Reading an antibody interface on a DUF1844 protein

The target is a DUF1844 domain-containing protein, or possibly one domain of it, from an unclassified Candidatus Omnitrophota bacterium. The site combines a helical surface, rich in methionine and small side chains, with nearby loops.

Target sequence: MVEETGLPEPTFAAFLSSLSMQAMMALGELPIPGTNQRREDLEQARYLIDTLGLLQQKTQGNLTPEESQFLENALYELRMRYTQRLQASIPPPPGEPRR

Starting antibody Fv: VH: QVQLVQSGAEVKKPGSSVKVSCKASGGLSDPEFISWVRQAPGQGLEWMGWILTTFRFANYAQKFQGRVIITADESSNTAYMELNSLKSEDTAVYYCAKLDFILDASLPPIYLLGMDIWGQGTMVTVSS VL: DIVLTQTPLSLPVSLGDQASISCRSSQSLVYSGGGNLLHWYLQKPGQSPKLLIYKASNRASGVPDRFSGSGSGTDFTLKISRVEAEDLGVYFCSQTLSFDDITFGAGTKLELK

Backbone model:
Amino acid sequence: MVEETGLPEPTFAAFLSSLSMQAMMALGELPIPGTNQRREDLEQARYLIDTLGLLQQKTQGNLTPEESQFLENALYELRMRYTQRLQASIPPPPGEPRR
Amino acid sequence: QVQLVQSGAEVKKPGSSVKVSCKASGGLSDPEFISWVRQAPGQGLEWMGWILTTFRFANYAQKFQGRVIITADESSNTAYMELNSLKSEDTAVYYCAKLDFILDASLPPIYLLGMDIWGQGTMVTVSS
Amino acid sequence: DIVLTQTPLSLPVSLGDQASISCRSSQSLVYSGGGNLLHWYLQKPGQSPKLLIYKASNRASGVPDRFSGSGSGTDFTLKISRVEAEDLGVYFCSQTLSFDDITFGAGTKLELK
């Protein structure tokens, strides 16, 4: 008996949504699946955001207006949050106690 | 405990448009899928589309493509569904619902689950 | 287009009966995690739909254990072990395997004889 596949038909909407949500999770902006925990991994976040940027570049001229707008919005939102998280990781000014 | 609260009932003439709001009482700070489903009197459920809120990415059922616009405003924690060129067969209760998902880190498709939280519904009557 | 066919469309019962509702999919609903992306809702008269079962067999929060879901691939069943008055209404199955084309069954009305 041939085993049924567990993979859905790929769609660009699912692919882009998946990458964008994984970037949010890596930013600590979305709980880890199956938990209430949030974990920040700024290296992974940057990699995923840069990958979305590469996708935007490589798909230029071949997206629907909706897909193009989605990538633009996603990169804007993710880059803003990445910068905010990176700034929060900068050590306190000199003279502040560490605890 | 999230609640979805929809705008009130509307009576519309054929050819006009309607815009139904859906406010999330717990906010929309996390990215979420908000789905829109309608139900004509005495009939079943019909999916219209969803929006991925933070990224404002909407996806529509083919039947409604070109007539429906789904949007979200994070500052007001509100999603909207606008249906244009109304006809009498668009008379229905319109629901918003939060659509759960699985994010599969080992194979990067995202999987949609059930609609766990529903708004109370908005009756839209289209009559001449 | 994934078509869901529910049977029966109307199910008359007496309180305390066992009830069984079928949902058949035009294609397999198995996903890579080994489960099935088939969900069940109850819509009581005058109310919004309520999620009962997700991924074929998992009860949603607050759903009594008299509700159970089973099946795999294309054939799914919702069972109610002892029907109570609050269980009356219309039951819908729904699939989310298609990311961009969510569909519902036509519904099964559970009603008193």

Residues marked HC or LC belong to the antibody's heavy or light chain, and all others belong to the target. Numbering is sequential along each chain. Every structure here is a computer model, and every binding effect is predicted from those models rather than measured. Each variant is made from the running best and compared with it.

Problem. HC Phe57His, in CDR-H2: keep or toss, going by predicted binding?

Solution. Keep; predicted binding improves. The phenylalanine lies against Ala13 and Phe70, whereas histidine retains only Phe70. Elsewhere, HC Leu52 reaches Phe70 and framework residue HC Glu74 forms a salt bridge with Arg81, while HC Arg56 loses its contact with Asn73. A smaller, more polar ring may let the loop settle more favorably. This variant becomes the running best.

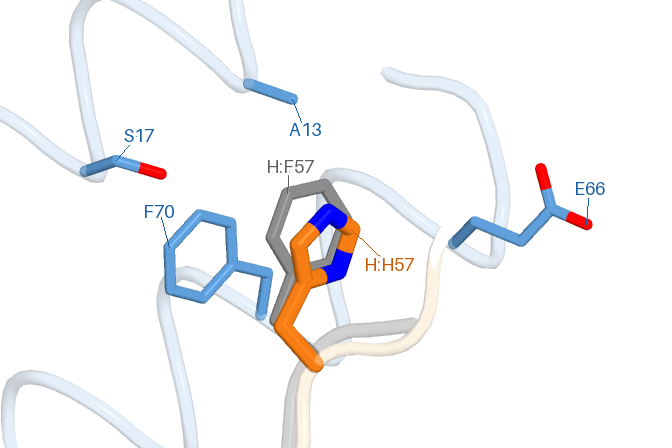
HC Phe57His near Ala13, Ser17 and Phe70, with the old side chain gray, the new one orange and target residues blue. Only one of the repeated predictions is pictured each time, with dashes for its possible hydrogen bonds; the text goes by what most predictions agree on, which may be fewer bonds.

Problem. Does the LC Leu97Tyr variant, altered in CDR-L3, represent an improvement in modelled binding?

Solution. No; modelled binding is neither better nor worse. Leucine touches Gly6 in the target's N-terminal loop. Tyrosine instead rests on Leu7 and Pro8 and hydrogen-bonds to the Leu7 backbone. The new bond may only repay the cost of displacing water from this loop. Leucine stays.

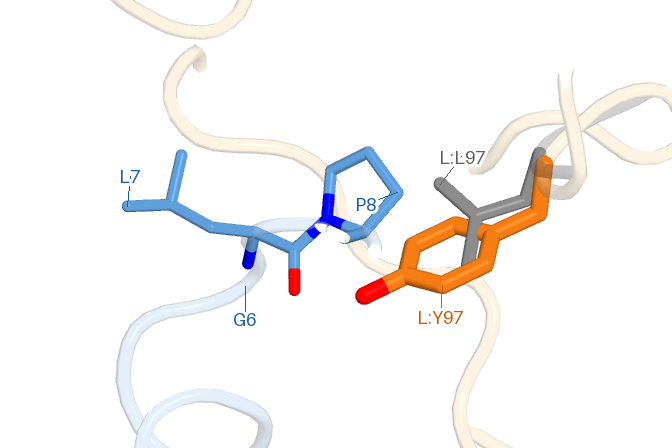
LC Leu97Tyr beside Gly6, Leu7 and Pro8.

Problem. Does HC Arg56Tyr in CDR-H2, together with LC Leu97Tyr, confer improved recognition of the target?

Solution. No, predicted recognition worsens. HC Arg56 forms a salt bridge with Glu77, while its neutral replacement only grazes Asn73 and Glu77. LC Tyr97 again trades Gly6 for Pro8 and a hydrogen bond to the Leu7 backbone. Since that replacement is neutral alone, the lost charge pair is the likely cause. Neither is kept.

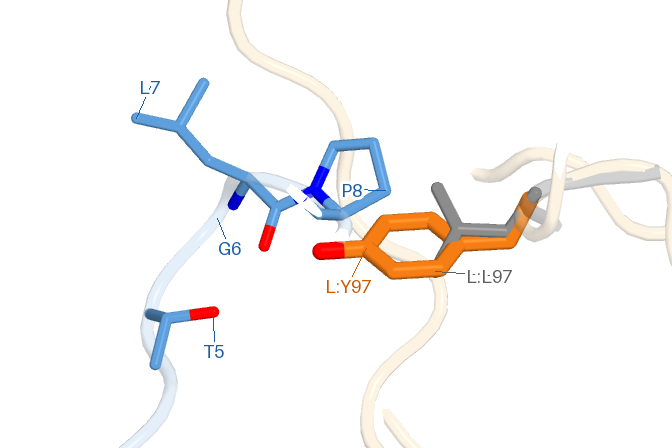
LC Leu97Tyr with Thr5, Gly6, Leu7 and Pro8.

Problem. HC Thr54Ala, in CDR-H2: keep or toss, binding-wise?

Solution. Either; computed binding is essentially unaffected. Threonine leans on Glu77, and the shorter alanine makes only glancing contact with Met24, Glu77 and Arg81. HC Ser29 gains a backbone hydrogen bond to Arg81, but HC Asp30 comes close to the like-charged Glu29. These shifts may cancel, or the threonine may contribute little. The running best is unchanged.

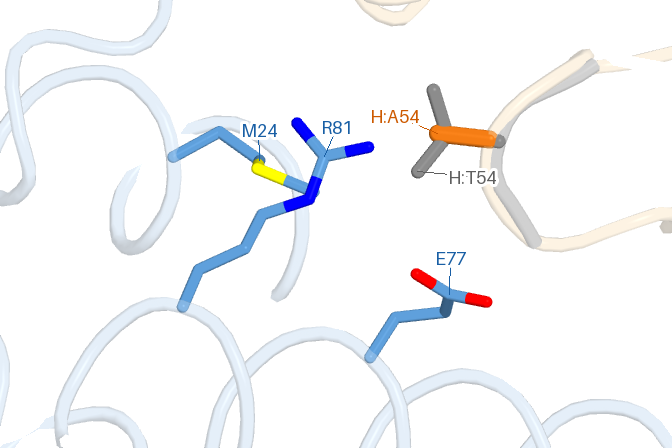
HC Thr54Ala near Met24, Glu77 and Arg81.

Problem. Does the variant with LC Leu97Trp and LC Asp100Glu, both in CDR-L3, represent an improvement in binding?

Solution. Yes, a predicted improvement. Tryptophan extends leucine's Gly6 contact across Leu7 and Pro8. Aspartate scarcely reaches Thr11, but glutamate, one carbon longer, lies against it and forms a hydrogen bond. HC Arg56 also regains its bond to Asn73, while HC Leu52 leaves Phe70. Broader coverage and longer reach could both help, and their shares cannot be separated. Both replacements enter the running best.

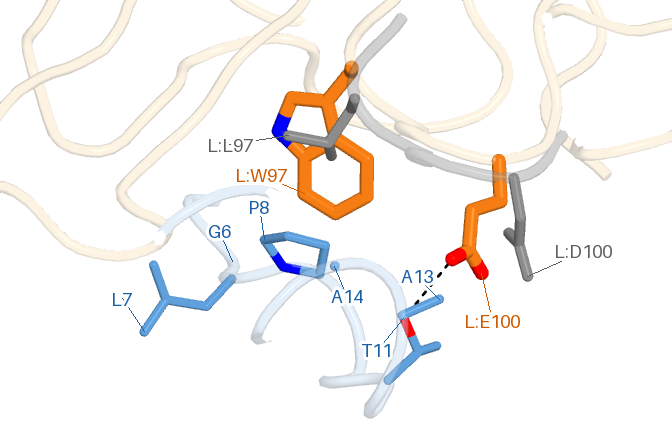
LC Leu97Trp and LC Asp100Glu with Gly6, Leu7, Pro8 and Thr11.

Problem. Do HC Asp30Glu in CDR-H1 and HC Thr54Val confer improved recognition?

Solution. No; modelled recognition stays about the same. Either acid at HC 30 pairs with Arg38. Valine, shaped like threonine but lacking its hydroxyl, preserves the Glu77 contact and adds Arg81. HC Ser29 gains a backbone hydrogen bond to Arg81, while HC Pro108 and HC Pro109 lose Pro8 and Ser18, respectively. As with alanine, the hydroxyl at HC 54 appears dispensable. The pair is not carried forward.

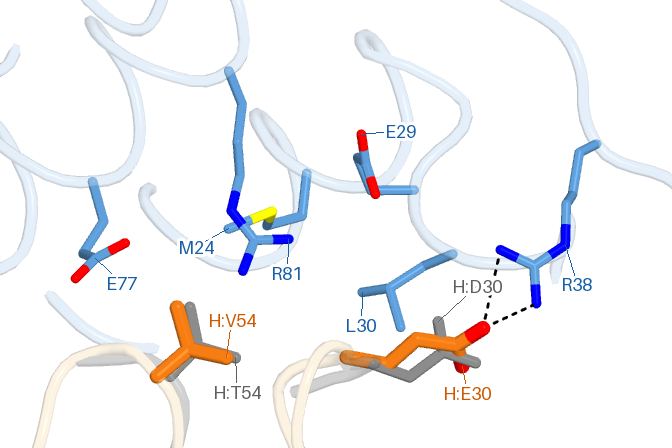
HC Thr54Val and HC Asp30Glu with Glu29, Arg38, Glu77 and Arg81.

Problem. HC Asp30Glu by itself: keep or toss?

Solution. Either; expected binding hardly moves. The salt bridge to Arg38 persists, and the extra carbon brings no new partner. Arginine's flexible side chain can probably accommodate an acid of either length. Aspartate remains.

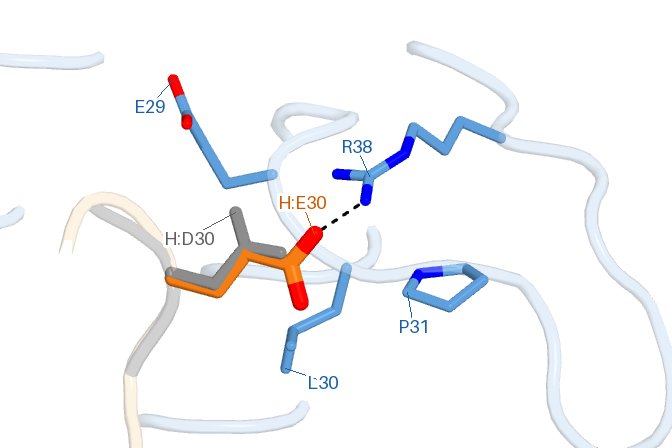
HC Asp30Glu near Glu29, Leu30 and Arg38.

Problem. Does the HC His57Thr variant represent an improvement in binding to the target?

Solution. No, a large predicted regression. Threonine still touches Phe70, as histidine does, but HC Arg56 loses its Asn73 hydrogen bond and LC Trp97 loses Gly6. New contacts from HC Ile110 to Ser17, LC Phe99 to Ala13, and between the LC Ser32 and Gly6 backbones do not rescue it. A short, branched side chain may fit Phe70 less well than a flat ring, though the contacts do not explain so large a drop. Histidine stays.

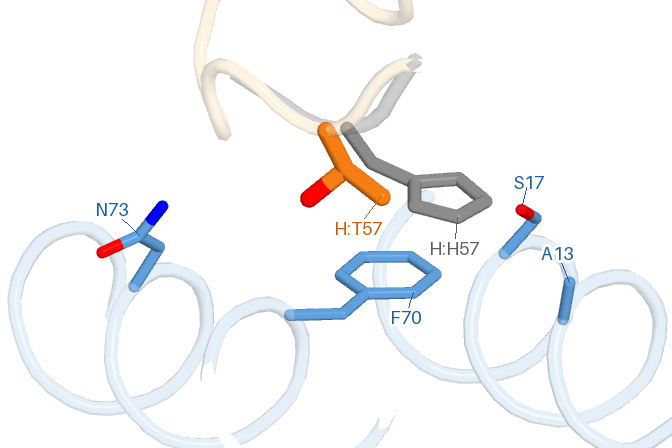
HC His57Thr with Ala13, Ser17, Phe70 and Asn73.

Problem. Do HC Pro109Tyr in CDR-H3 and LC Ser98Lys in CDR-L3 confer improved recognition?

Solution. Yes, computed recognition improves. Proline touches Ser18, whereas tyrosine covers Pro8 and Ala14 and makes a backbone hydrogen bond to Ser18. HC Pro108 moves from Pro8 to Phe15, HC Tyr111 meets Pro8, and LC Trp97 gives up Gly6. Neither serine nor lysine at LC 98 has a lasting target contact. The tyrosine, spanning loop and helix, is thus the likelier contributor, although an indirect effect of lysine remains possible. Both join the running best.

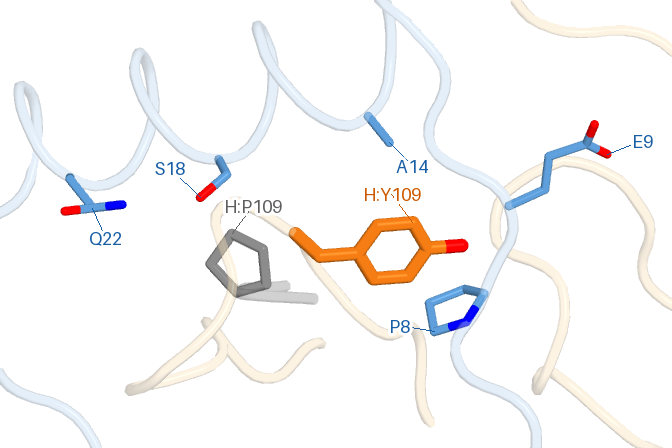
HC Pro109Tyr with Pro8, Ala14 and Ser18.

Problem. HC Arg56Lys with HC His57Arg: keep or toss, binding-wise?

Solution. Toss; modelled binding worsens. HC Arg56 engages both Asn73 and Glu77, but lysine only brushes Asn73 and makes no salt bridge. Arginine at HC 57 preserves histidine's contact with Phe70, and HC Ile110 picks up Ser17 and Ser18. Positive charge alone seems insufficient at HC 56, where arginine's reach and broad guanidinium group may matter. Losing the HC 57 ring could also contribute.

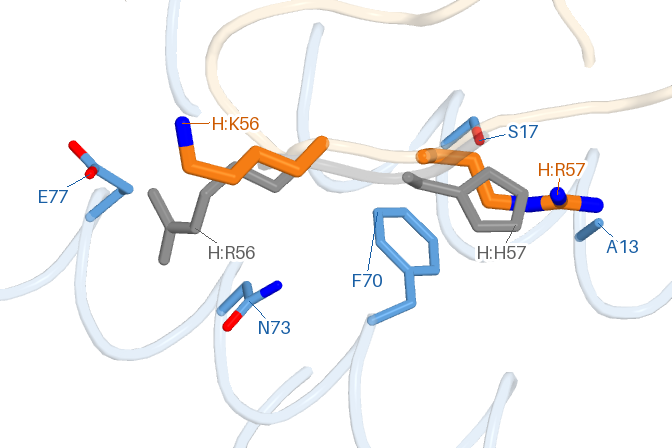
HC His57Arg and HC Arg56Lys near Phe70, Asn73 and Glu77.

Problem. Does the HC Leu107Met variant, altered in CDR-H3, represent an improvement?

Solution. No; predicted binding is about level. Leucine skims Leu7, Pro8 and Ser18, while the more flexible methionine settles against Leu7. This small nonpolar contact is probably too peripheral to matter much. Leucine is retained.

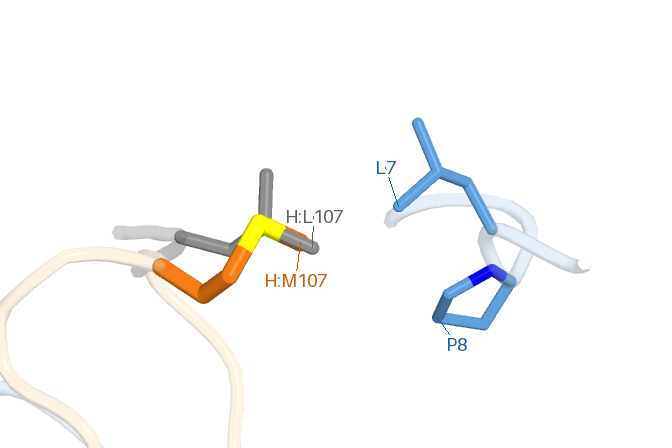
HC Leu107Met beside Leu7 and Pro8.

Problem. Do LC Ser28Gln in CDR-L1 and LC Phe99Leu in CDR-L3 confer improved recognition?

Solution. No; recognition is predicted to be much the same. Serine hovers near Glu4 and Thr5, and the longer glutamine hydrogen-bonds to the Thr5 backbone. Leucine keeps phenylalanine's Ala14 contact but loses Ser17, while HC Ile110 gains Ser17 and Ser18. The effects may offset each other or simply be small. Neither replacement is adopted.

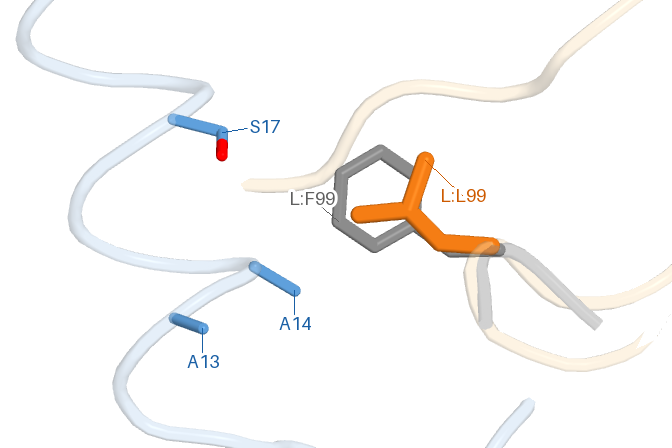
LC Phe99Leu near Ala13, Ala14 and Ser17.

Problem. HC His57Phe with HC Tyr109Ala: keep or toss?

Solution. Toss; computed binding worsens. Phenylalanine keeps Phe70 and regains Ala13. Alanine preserves the backbone hydrogen bond to Ser18 but loses tyrosine's cover of Pro8 and Ala14. Added contacts from HC Ile110 to Ser18, LC Ser28 to Glu4 and LC Phe99 to Ala13 do not compensate. Removing the tyrosine ring plausibly hurts, but phenylalanine has already fared worse than histidine at HC 57, so either change could be responsible.

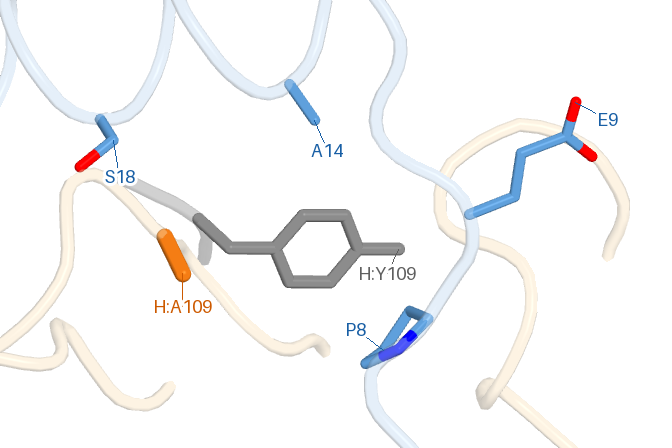
HC Tyr109Ala with Pro8, Ala14 and Ser18.

Problem. Does the HC Pro31Leu variant, altered in CDR-H1, represent an improvement in binding?

Solution. No; modelled binding shows no clear change. Proline nestles against Met21, Met24 and Leu30, while leucine holds no stable contact. HC Glu32 takes over Met21 and Leu30, but HC Asp30 loses its Arg38 salt bridge and HC Thr54 leaves Glu77. The loop appears to rearrange, and the contacts do not fully explain why this costs so little. Proline stays.

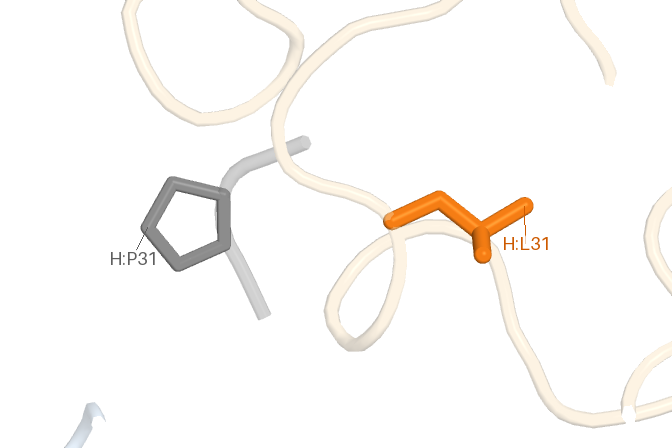
HC Pro31Leu, with the old binder overlaid on the new pose and no target residue close enough to draw.

Problem. Does LC Ser28Asn confer improved recognition of the target?

Solution. No; expected recognition is essentially unaffected. Serine makes only faint contact with Glu4 and Thr5, and asparagine only with Glu4. This position probably lies too far toward the rim for a modest polar change to count. Serine remains.

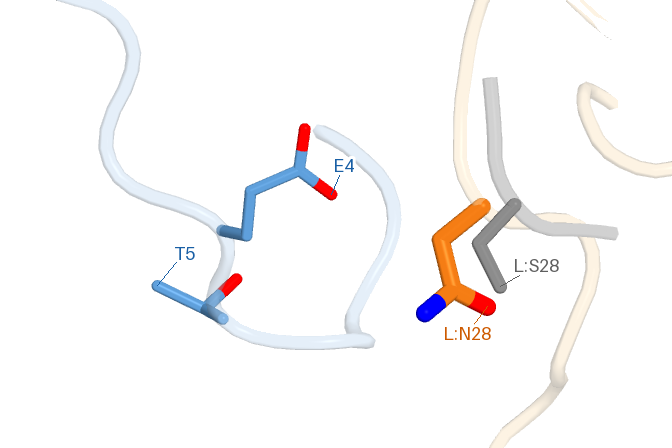
LC Ser28Asn near Glu4 and Thr5.

The overall best design carries HC Phe57His, HC Pro109Tyr, LC Leu97Trp, LC Ser98Lys and LC Asp100Glu. Its predicted binding is far better than that of the starting antibody, and its interface is modelled with confidence.

Final sequences: VH: QVQLVQSGAEVKKPGSSVKVSCKASGGLSDPEFISWVRQAPGQGLEWMGWILTTFRHANYAQKFQGRVIITADESSNTAYMELNSLKSEDTAVYYCAKLDFILDASLPYIYLLGMDIWGQGTMVTVSS VL: DIVLTQTPLSLPVSLGDQASISCRSSQSLVYSGGGNLLHWYLQKPGQSPKLLIYKASNRASGVPDRFSGSGSGTDFTLKISRVEAEDLGVYFCSQTWKFEDITFGAGTKLELK

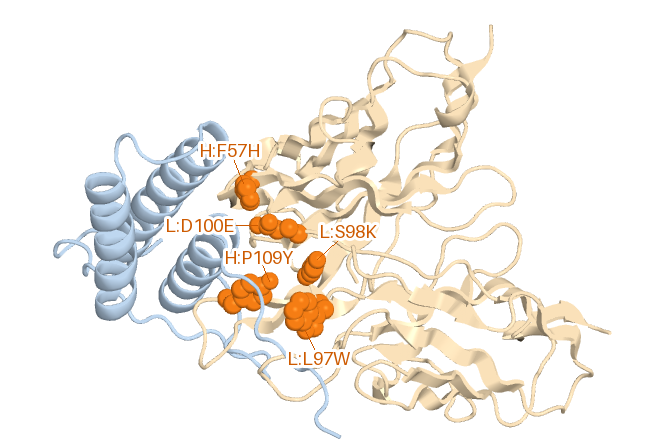
The final complex, with the target pale blue, the binder pale orange and side chains that differ from the start shown as orange spheres.

On the helical surface, the predictions favor histidine at HC 57 against Phe70 and arginine at HC 56 to engage Asn73 and Glu77. Beside them, HC Phe55 sits among Ser20, Met24, Phe70, Ala74, Glu77 and Leu78, while HC Leu52, HC Phe101 and HC Leu103 cover Met21. These nonpolar residues look central, although no variant tests them.

Toward the N-terminal loop, the favored combination has large aromatics at HC 109 and LC 97, covering Leu7, Pro8 and Ala14, and a glutamate at LC 100 that reaches Thr11. Each arrives with a second replacement, so its individual value is uncertain. HC 30, 31, 54 and 107 and LC 28 and 99 tolerate the replacements tried without a predicted gain.

The predictions argue most strongly against threonine at HC 57, and also against variants that give up HC Arg56 or strip the ring from HC 109. An extra hydrogen bond at the rim is not, by itself, a reason to expect tighter binding.